Researcher: The target is a GNAT superfamily N-acetyltransferase from Burkholderiales.

Target sequence: MQALHITPLGQRLDLLPLLQSWFEAEWPGHYGPDGRGDAAADLRAYAREGALPLGLVALRDGHPCGFAAIKTEPFASHPTLGPWAGAAVVPAALRRQGIGRALLLGLEAQARSLRLPRLFCATATSASLLERCGWQRIDSNASMAIFVKVIGPAS

Starting binder: MTKEEFYKELFKVPLEEFLDFLKSKGYSISGKPFSGFPPSDSASINSRIKNISEEELIEYFEELKKKR

Predicted starting complex, target first:
């Protein structure tokens, strides 16, 4: 089995149409034809390098298998927290193969490189993954939980 | 209320209660909860309901709060 490779979206602009289709399929109420989101615009924003927002693509055997980003726009429910790990998608057939963990570790490495003190994440379905990766729960409601990972001034 | 106040207050309310209220107003509610890590609070709502403006969401939420 060949290893996962994590690369900035800005180095793989050829993948933008595929990732747009993933976003539209994953979040059709937001990115679909009647939704208010603009997947192409958001993905182009994530294609920046050396600055936020930025996206990472996971590749296995040269094939894209996941995406996640660090975003600067605050969650409106928690306006003082940020930046946020988010916009993550792994196609359903590829889940539970370590891709989500690899993407989270990649986002942490990017945050460290950018000297960010913390990352936040909101999730309905991935709390166990975040806990195993050392993120700490700081808030929750019936439908989702908010986590933080301290990146730290030690770097 | 402001957009920030709306999302802060929405976080405190069971989402399904608000969605049931909107359904009673004639809106179609998706059976697909938002999966993964959402890109925003609004994306989370948009994954469950269509054809409603954010201004309308806030107005209905204010109406629901008055009934509580």
């Amino acid at each position: 089995m060949q290893a996962l490779h994590i690369t900035p979206l800005g180095q793989r602009l050829d993948l933008l149409p595929l990732l747009q289709s993933w976003f539209e399929a994953e979040w059709p109420g937001h990115y679909g034809p009647d939704g208010r989101g603009d997947a192409a615009a958001d993905l182009r924003a994530y294609a920046r390098e050396g600055a936020l927002p930025l996206g990472l693509v996971a590749l296995r055997d040269g094939h894209p298998c996941g995406f996640a980003a660090i975003k600067t726009e605050p969650f409106a429910s928690h306006p003082t927290l940020g930046p946020w790990a988010g916009a993550a998608v792994v196609p359903a057939a590829l889940r539970r193969q370590g891709i989500g963990r690899a993407l989270l570790l990649g986002l942490e490495a990017q945050a460290r490189s950018l000297r960010l003190p913390r990352l936040f994440c909101a999730t309905a379905t991935s709390a166990s993954l975040l806990e195993r990766c050392g993120w700490q729960r700081i808030d929750s409601n019936a439908s989702m939980a908010i986590f933080v990972k301290v990146i730290g001034p030690a770097s | 209320m402001t957009k920030e106040e709306f999302y802060k207050e929405l976080f405190k309310v069971p989402l399904e209660e608000f969605l049931d209220f909107l359904k009673s107003k004639g809106y179609s509610i998706s059976g697909k909860p938002f999966s993964g890590f959402p890109p925003s609070d609004s994306a989370s709502i948009n994954s469950r309901i269509k054809n409603i403006s954010e201004e309308e969401l806030i107005e209905y939420f204010e109406e629901l709060k008055k009934k509580r």

Modeller: All structures and effects here are computed predictions about the interface, not measurements.

Researcher: What do F11L and F34I do to the binder?

Modeller: They are predicted to weaken binding. F11, in the binder's first helix, lies against target H78, D139, S140, N141, M144 and I146, while loop residue F34 only grazes W27 and A124. The mutant has no reliable placement. Leucine may be too small for that broad patch, but either mutation could be responsible. The starting binder remains the template.

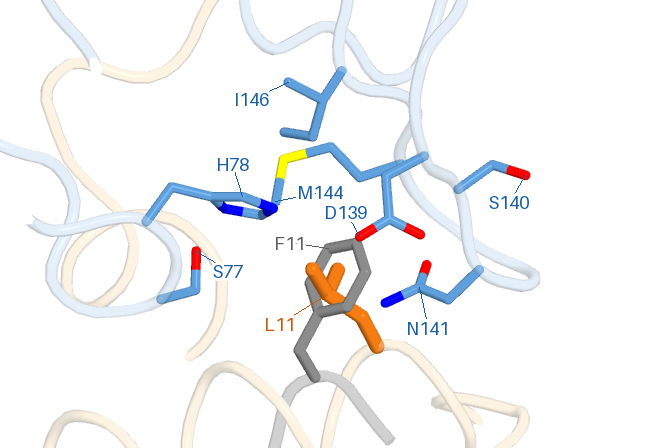
F11L beside target H78, N141, M144 and I146, with the old side chain gray, the new one orange and target residues blue. In every panel, a dashed line is a polar contact in that particular model; the description keeps to bonds found in a majority of the models.

Researcher: What about P39V with A43M?

Modeller: Predicted binding is about the same, so neither is kept. In the binder's loop, P39 touches target W27, Y31 and A87 and hydrogen-bonds to K71 through its backbone; valine retains only A87. In the third helix, methionine extends position 43's reach from target H30 to W27 and Y31, though binder N46 loses H30. Gains and losses may cancel.

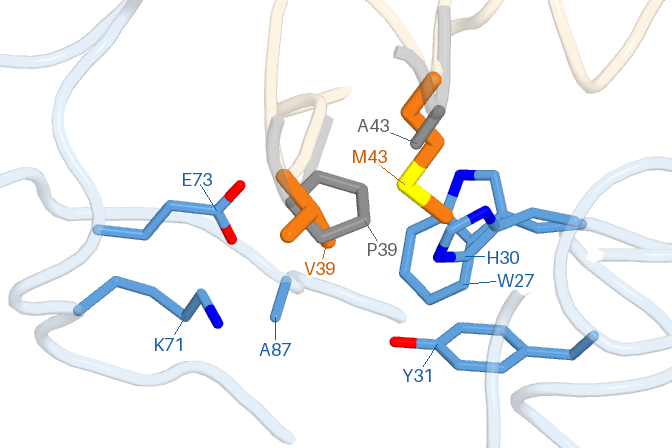
P39V and A43M near target W27, H30, Y31, K71 and A87.

Researcher: And Y7Q, K8Q and N46T?

Modeller: That design is less likely to bind, by the model, and is dropped. In the first helix, Y7 rests on target A76 and S77, and K8 on S77 and P79. N46, in the third, hydrogen-bonds to target H30. All these contacts are at risk, but without a trustworthy mutant complex I can't say which matters.

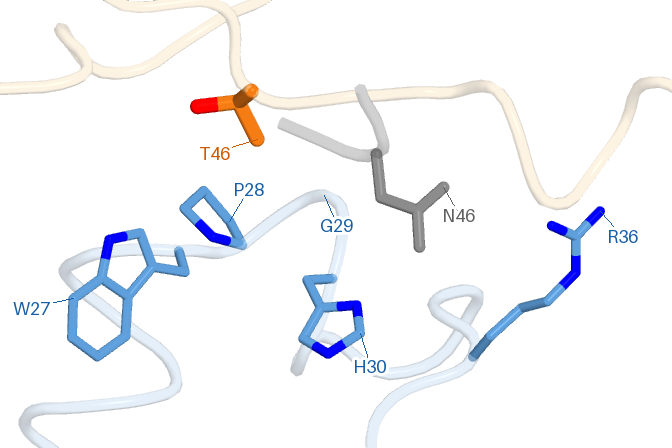
N46T, laid onto the earlier design's pose, near target G29, H30 and R36.

Researcher: How does F11W fare?

Modeller: It is predicted to strengthen binding, and this design becomes the template. Tryptophan keeps phenylalanine's contacts, reaches target S77 and adds a hydrogen bond to D139. Binder P38 also meets target M144. The larger ring probably covers the patch better, and its NH offers a donor that phenylalanine lacks.

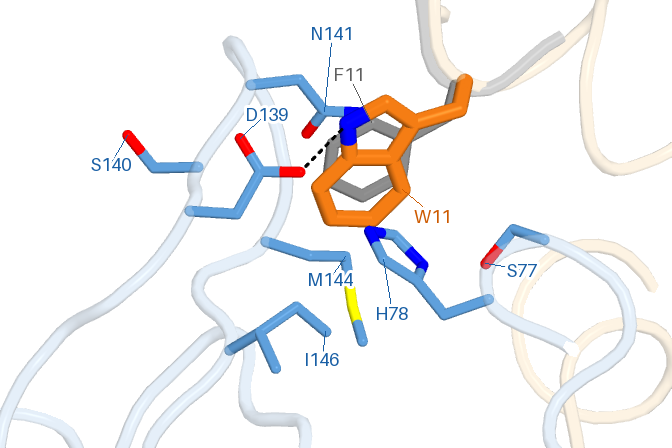
F11W among target S77, H78, D139, N141, M144 and I146.

Researcher: What happens with K3R, P38A and N46M?

Modeller: The predicted effect is neutral, and the template stays. Binder position 3, in the first helix, has no lasting contact either way. Alanine at loop position 38 gives up proline's contact with target M144, and methionine at 46 loses the hydrogen bonds to target H30 and R36. Those interactions seem dispensable here.

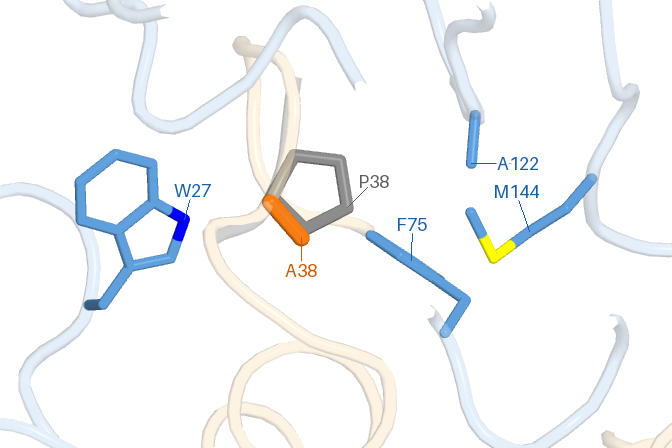
P38A near target W27, F75, A122 and M144.

Researcher: And L15I with S40L?

Modeller: Computed binding hardly changes, so both are left behind. Isoleucine loses the contact that L15, in the second helix, makes with target S143. Loop position 40 only skims target H30 and K71 as serine or leucine. A new salt bridge from binder K50 to target D34 may offset small losses elsewhere.

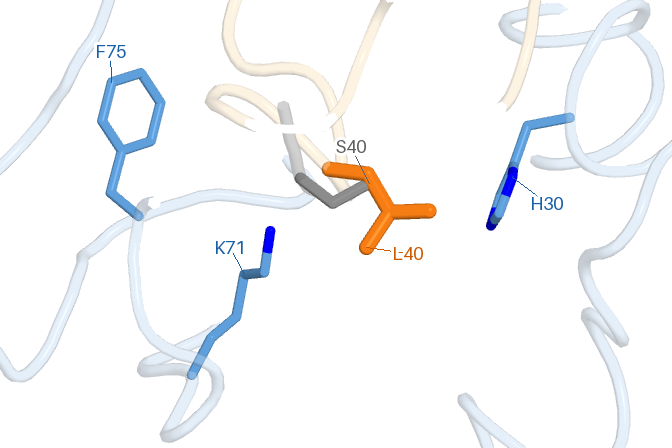
S40L near target H30, K71 and F75.

Researcher: What do Y7R and S44G do?

Modeller: They are computed to be unfavorable and aren't adopted. Y7 leans on target A76, while S44, in the third helix, just brushes M144. The model can't place the mutant with confidence. Arginine may suit that small nonpolar contact poorly, or glycine may loosen the helix.

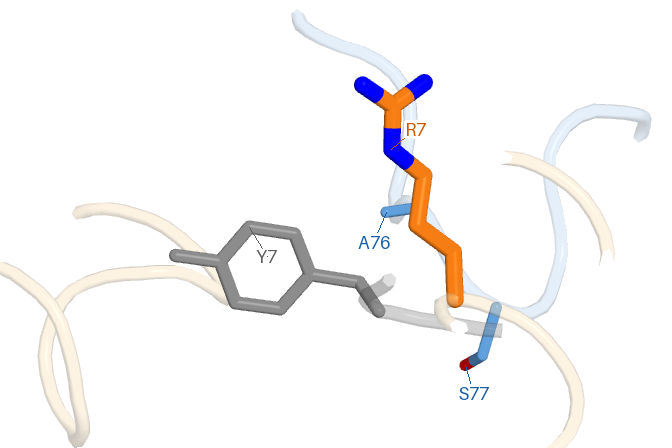
Y7R beside target A76 and S77.

Researcher: What about W11T, P39L and S53K?

Modeller: The predicted effect is strongly negative, so the template holds. No dependable complex emerges. Threonine is too small to span tryptophan's patch, leucine replaces the proline against target W27, Y31 and A87, and lysine at loop position 53 puts positive charge near target R36. Losing the ring is my main suspect, given F11W, but it isn't isolated.

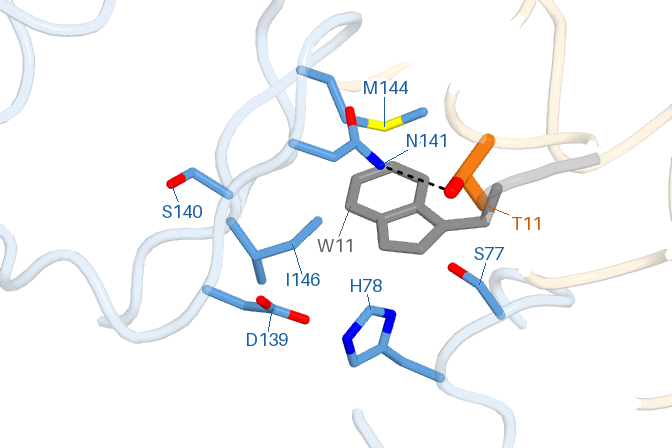
W11T among target H78, D139, N141, M144 and I146.

Researcher: And G36A with N46F?

Modeller: Predicted binding stays level, and neither is carried forward. The backbone at binder loop position 36 switches its hydrogen bonding from target T125 to T123 and A124. Phenylalanine at 46 trades asparagine's hydrogen bonds for packing against target R36. Both look like even exchanges.

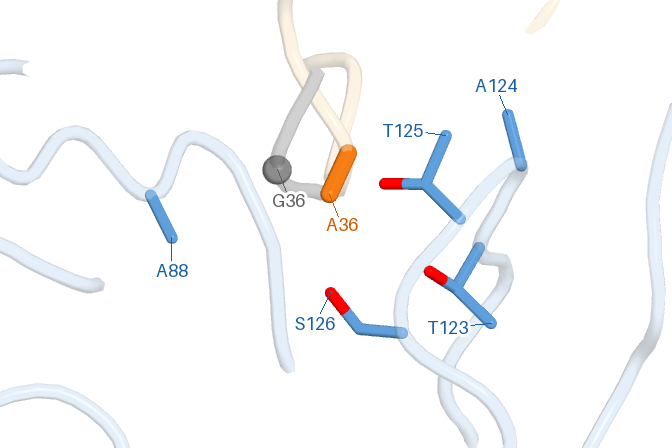
G36A near target T123, A124 and T125.

Researcher: What does S40F do alone?

Modeller: By the model, the design is about as likely to bind, so serine stays. The ring reaches target W27 and H30, which serine doesn't engage firmly. However, binder K8 and D41 each lose an interaction with target S77, and L15 loses S143. Added contact in one place apparently costs contact in others.

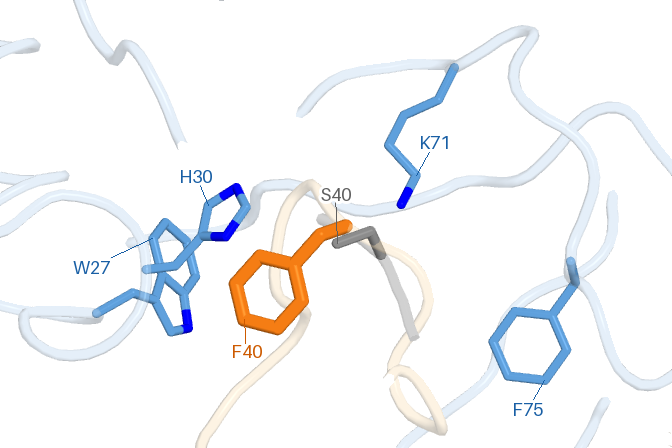
S40F near target W27, H30, K71 and F75.

Researcher: How about S42Y and S53T?

Modeller: They are predicted to strengthen binding, and both enter the template. In the third helix, tyrosine settles against target H30, which serine scarcely reaches, while binder N46 loses its hydrogen bond to that histidine. Position 53 remains marginal to target R36. Ring against ring is the likelier source of the gain, though the mutations come together.

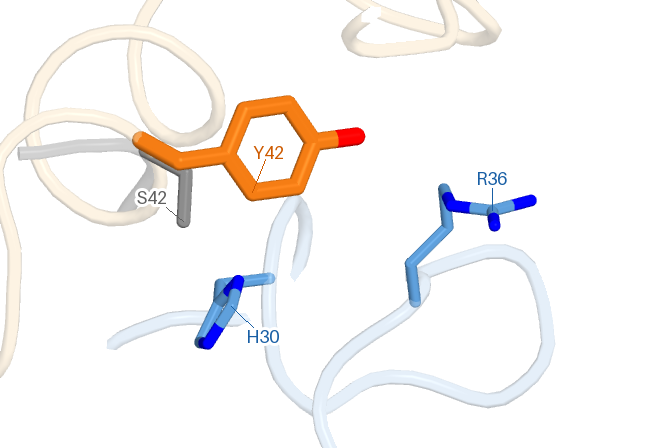
S42Y near target H30 and R36.

Researcher: What happens with P39N and N46M?

Modeller: This design is much less likely to bind, by the model, and is set aside. N39 hydrogen-bonds to target E73 in place of proline's contact with A87, and M46 loses asparagine's bond to the target G29 backbone. Binder E4, Y7 and K8 also lose contacts at target S77 or P79. Freeing the loop from proline's constraint may unsettle this arrangement.

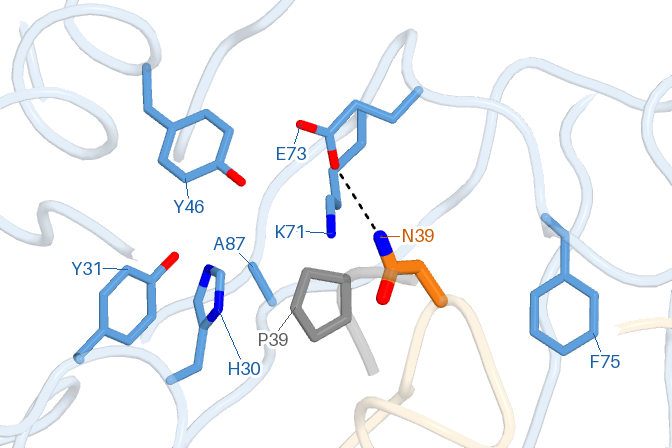
P39N near target K71, E73, F75 and A87.

Researcher: And F34P with N46M?

Modeller: That pair is computed to be favorable and joins the template. Proline gives up F34's contact with target W27, and M46 lies against G29 without asparagine's hydrogen bond. Binder E54 gains a salt bridge to target R36, although K3 also comes close to that like charge. The local contacts don't explain the gain; proline may help by stiffening the loop.

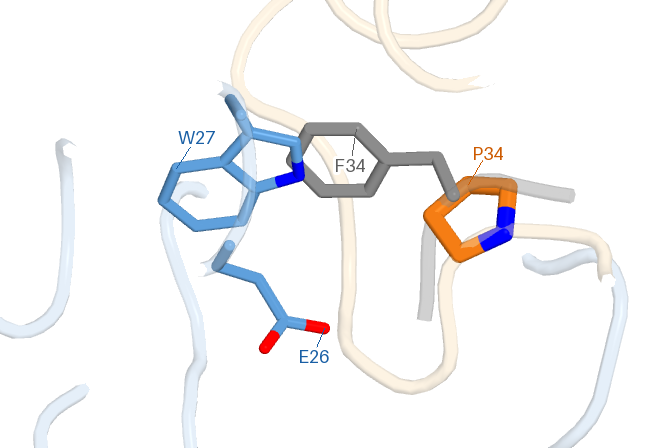
F34P near target E26 and W27.

Researcher: What do K3E, P38A and P39N do?

Modeller: The predicted effect is positive, and this becomes the template. E3 turns the likely repulsion from target R36 into a salt bridge. The binder also repositions: A38 rests on target G86, and N39 exchanges proline's W27, A87 and K71 contacts for a backbone pairing with A122. Binder Y7 leaves target A76 and S77. Removing neighboring prolines may let the loop reseat, and proline has no backbone NH to donate. No mutation earns sole credit, and P39N's earlier showing suggests its value depends on context.

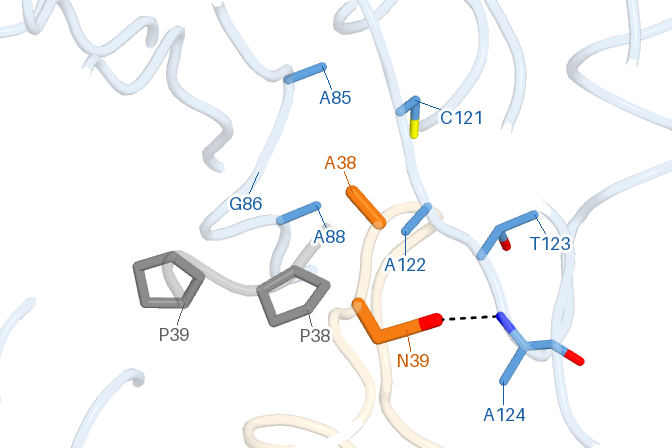
P38A and P39N, with the old binder laid onto the new pose, near target G86, C121, A122 and T123.

Researcher: What about F37S?

Modeller: It is predicted to weaken binding sharply, so phenylalanine stays. This loop residue fills a largely hydrophobic pocket formed by target A68, A88, G100, L104, L107, C121 and L129, and its backbone bonds to T123. Serine manages only a hydrogen bond to the A87 backbone. The binder moves and loses E3's salt bridge. As a lone mutation, this is good evidence that F37 is an anchor.

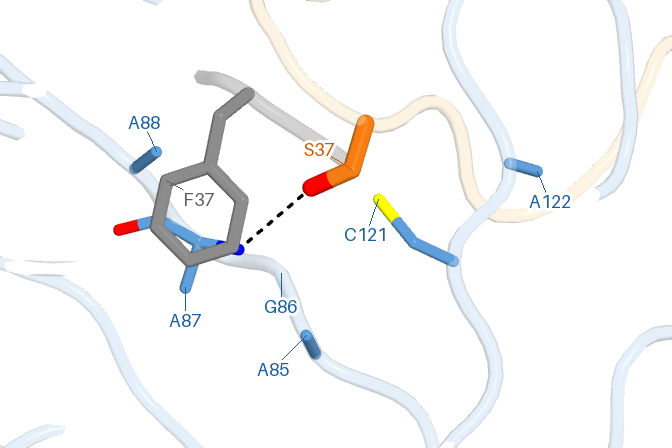
F37S, with the old binder laid onto the new pose, near target G86, A87, A88 and C121.

Researcher: And K8R with Y42F?

Modeller: They are computed to be strongly unfavorable and aren't kept. Binder position 8 moves from target A76 to S77. Phenylalanine still contacts target H30 and adds R36, but lacks the hydrogen bond that Y42 now makes to H30. Binder W11 also loses target F75. The missing hydroxyl may matter, though arginine could share the blame.

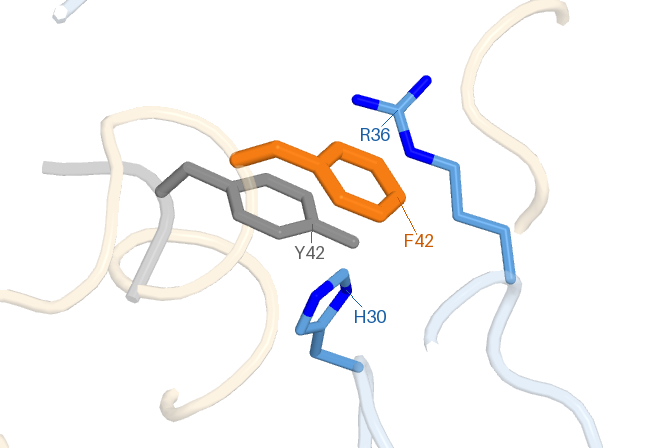
Y42F near target H30 and R36.

Researcher: What about K8R with E54L?

Modeller: The predicted effect is negative, leaving the template unchanged. R8 keeps lysine's contact with target A76, but leucine in the fourth helix can't replace E54's salt bridge to R36. The binder sits differently, and its P14 and L15 lose interactions with target A142 and S143. Losing the charge pair plausibly contributes.

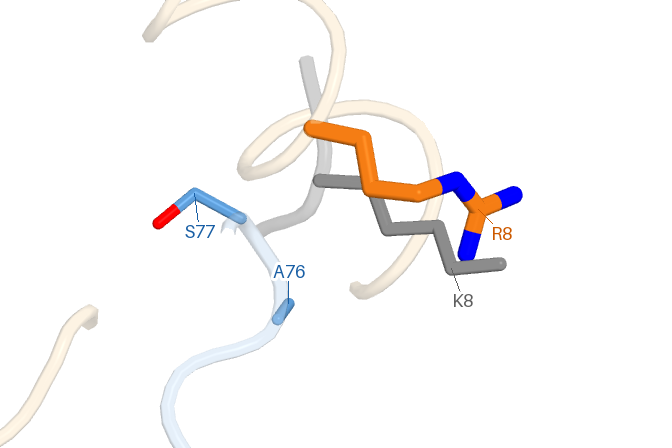
K8R beside target A76 and S77.

Researcher: How do K8R, S44M and I49V fare?

Modeller: By the model, they make binding less likely, and none is retained. R8 moves to target S77, and M44 makes firmer contact with M144 than serine does. Valine at loop position 49 loses isoleucine's backbone pairing with target G29, and binder W11 again leaves F75. The added packing apparently can't cover these losses.

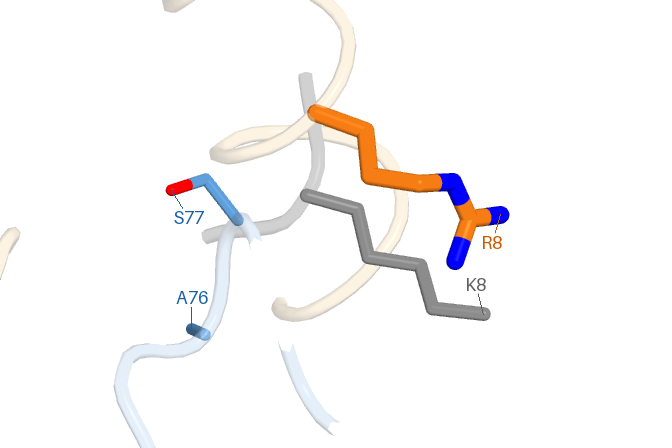
K8R near target A76 and S77.

Researcher: And K8R with L64F?

Modeller: They are predicted to weaken binding, so the template stands. Binder position 64, in the fourth helix, stays clear of the target either way, while R8 swaps target A76 for S77 and the binder shifts. Every K8R design fares worse and loses W11's contact with target F75, despite regaining its contact with D139. That points to arginine, though it never appears alone.

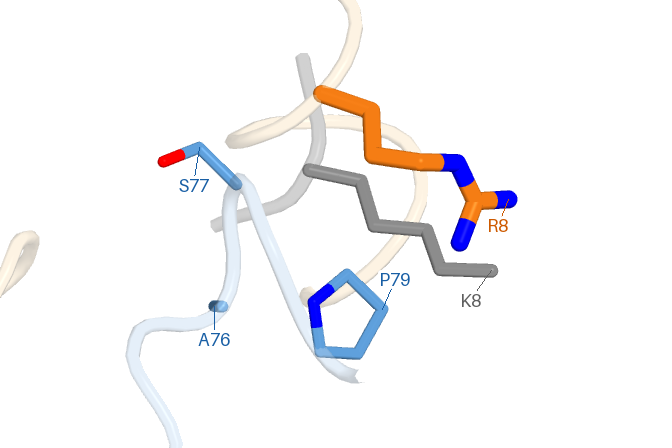
K8R near target A76, S77 and P79.

Researcher: Which design is best overall?

Modeller: The one carrying K3E, F11W, F34P, P38A, P39N, S42Y, N46M and S53T. It is predicted to bind far better than the starting binder, with a confidently modelled interface.

Final binder: MTEEEFYKELWKVPLEEFLDFLKSKGYSISGKPPSGFANSDYASIMSRIKNITEEELIEYFEELKKKR

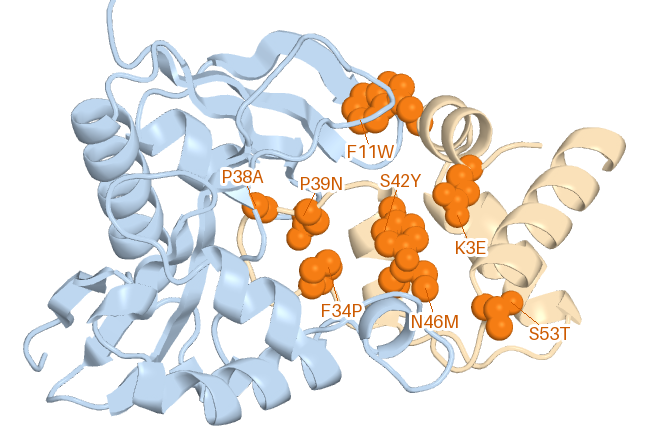
The final complex, with the target pale blue, the binder pale orange and side chains that differ from the start as orange spheres.

Researcher: What does this target want from a binder?

Modeller: The predictions favor aromatic anchors, with the clearest evidence at binder positions 37 and 11. Phenylalanine at 37 fills the pocket around target L104, L107 and L129. Tryptophan at 11 covers target F75, H78, M144 and I146; its D139 hydrogen bond is absent from the best design, so broad coverage seems more important.

From combined mutations, they also favor tyrosine at binder position 42, packing and hydrogen-bonding with target H30, and acidic residues at 3 and 54 facing target R36. Backbone hydrogen bonds join binder N39 to target A122, and M46 and I49 to G29. Alanine at 38 and asparagine at 39 suit this arrangement alongside P34 and E3, but may not transfer to another.

The predictions argue against shrinking the anchors, and less certainly against arginine at binder position 8, removing Y42's hydroxyl or losing the acid at 54. Extra bulk at 40 brings no predicted benefit.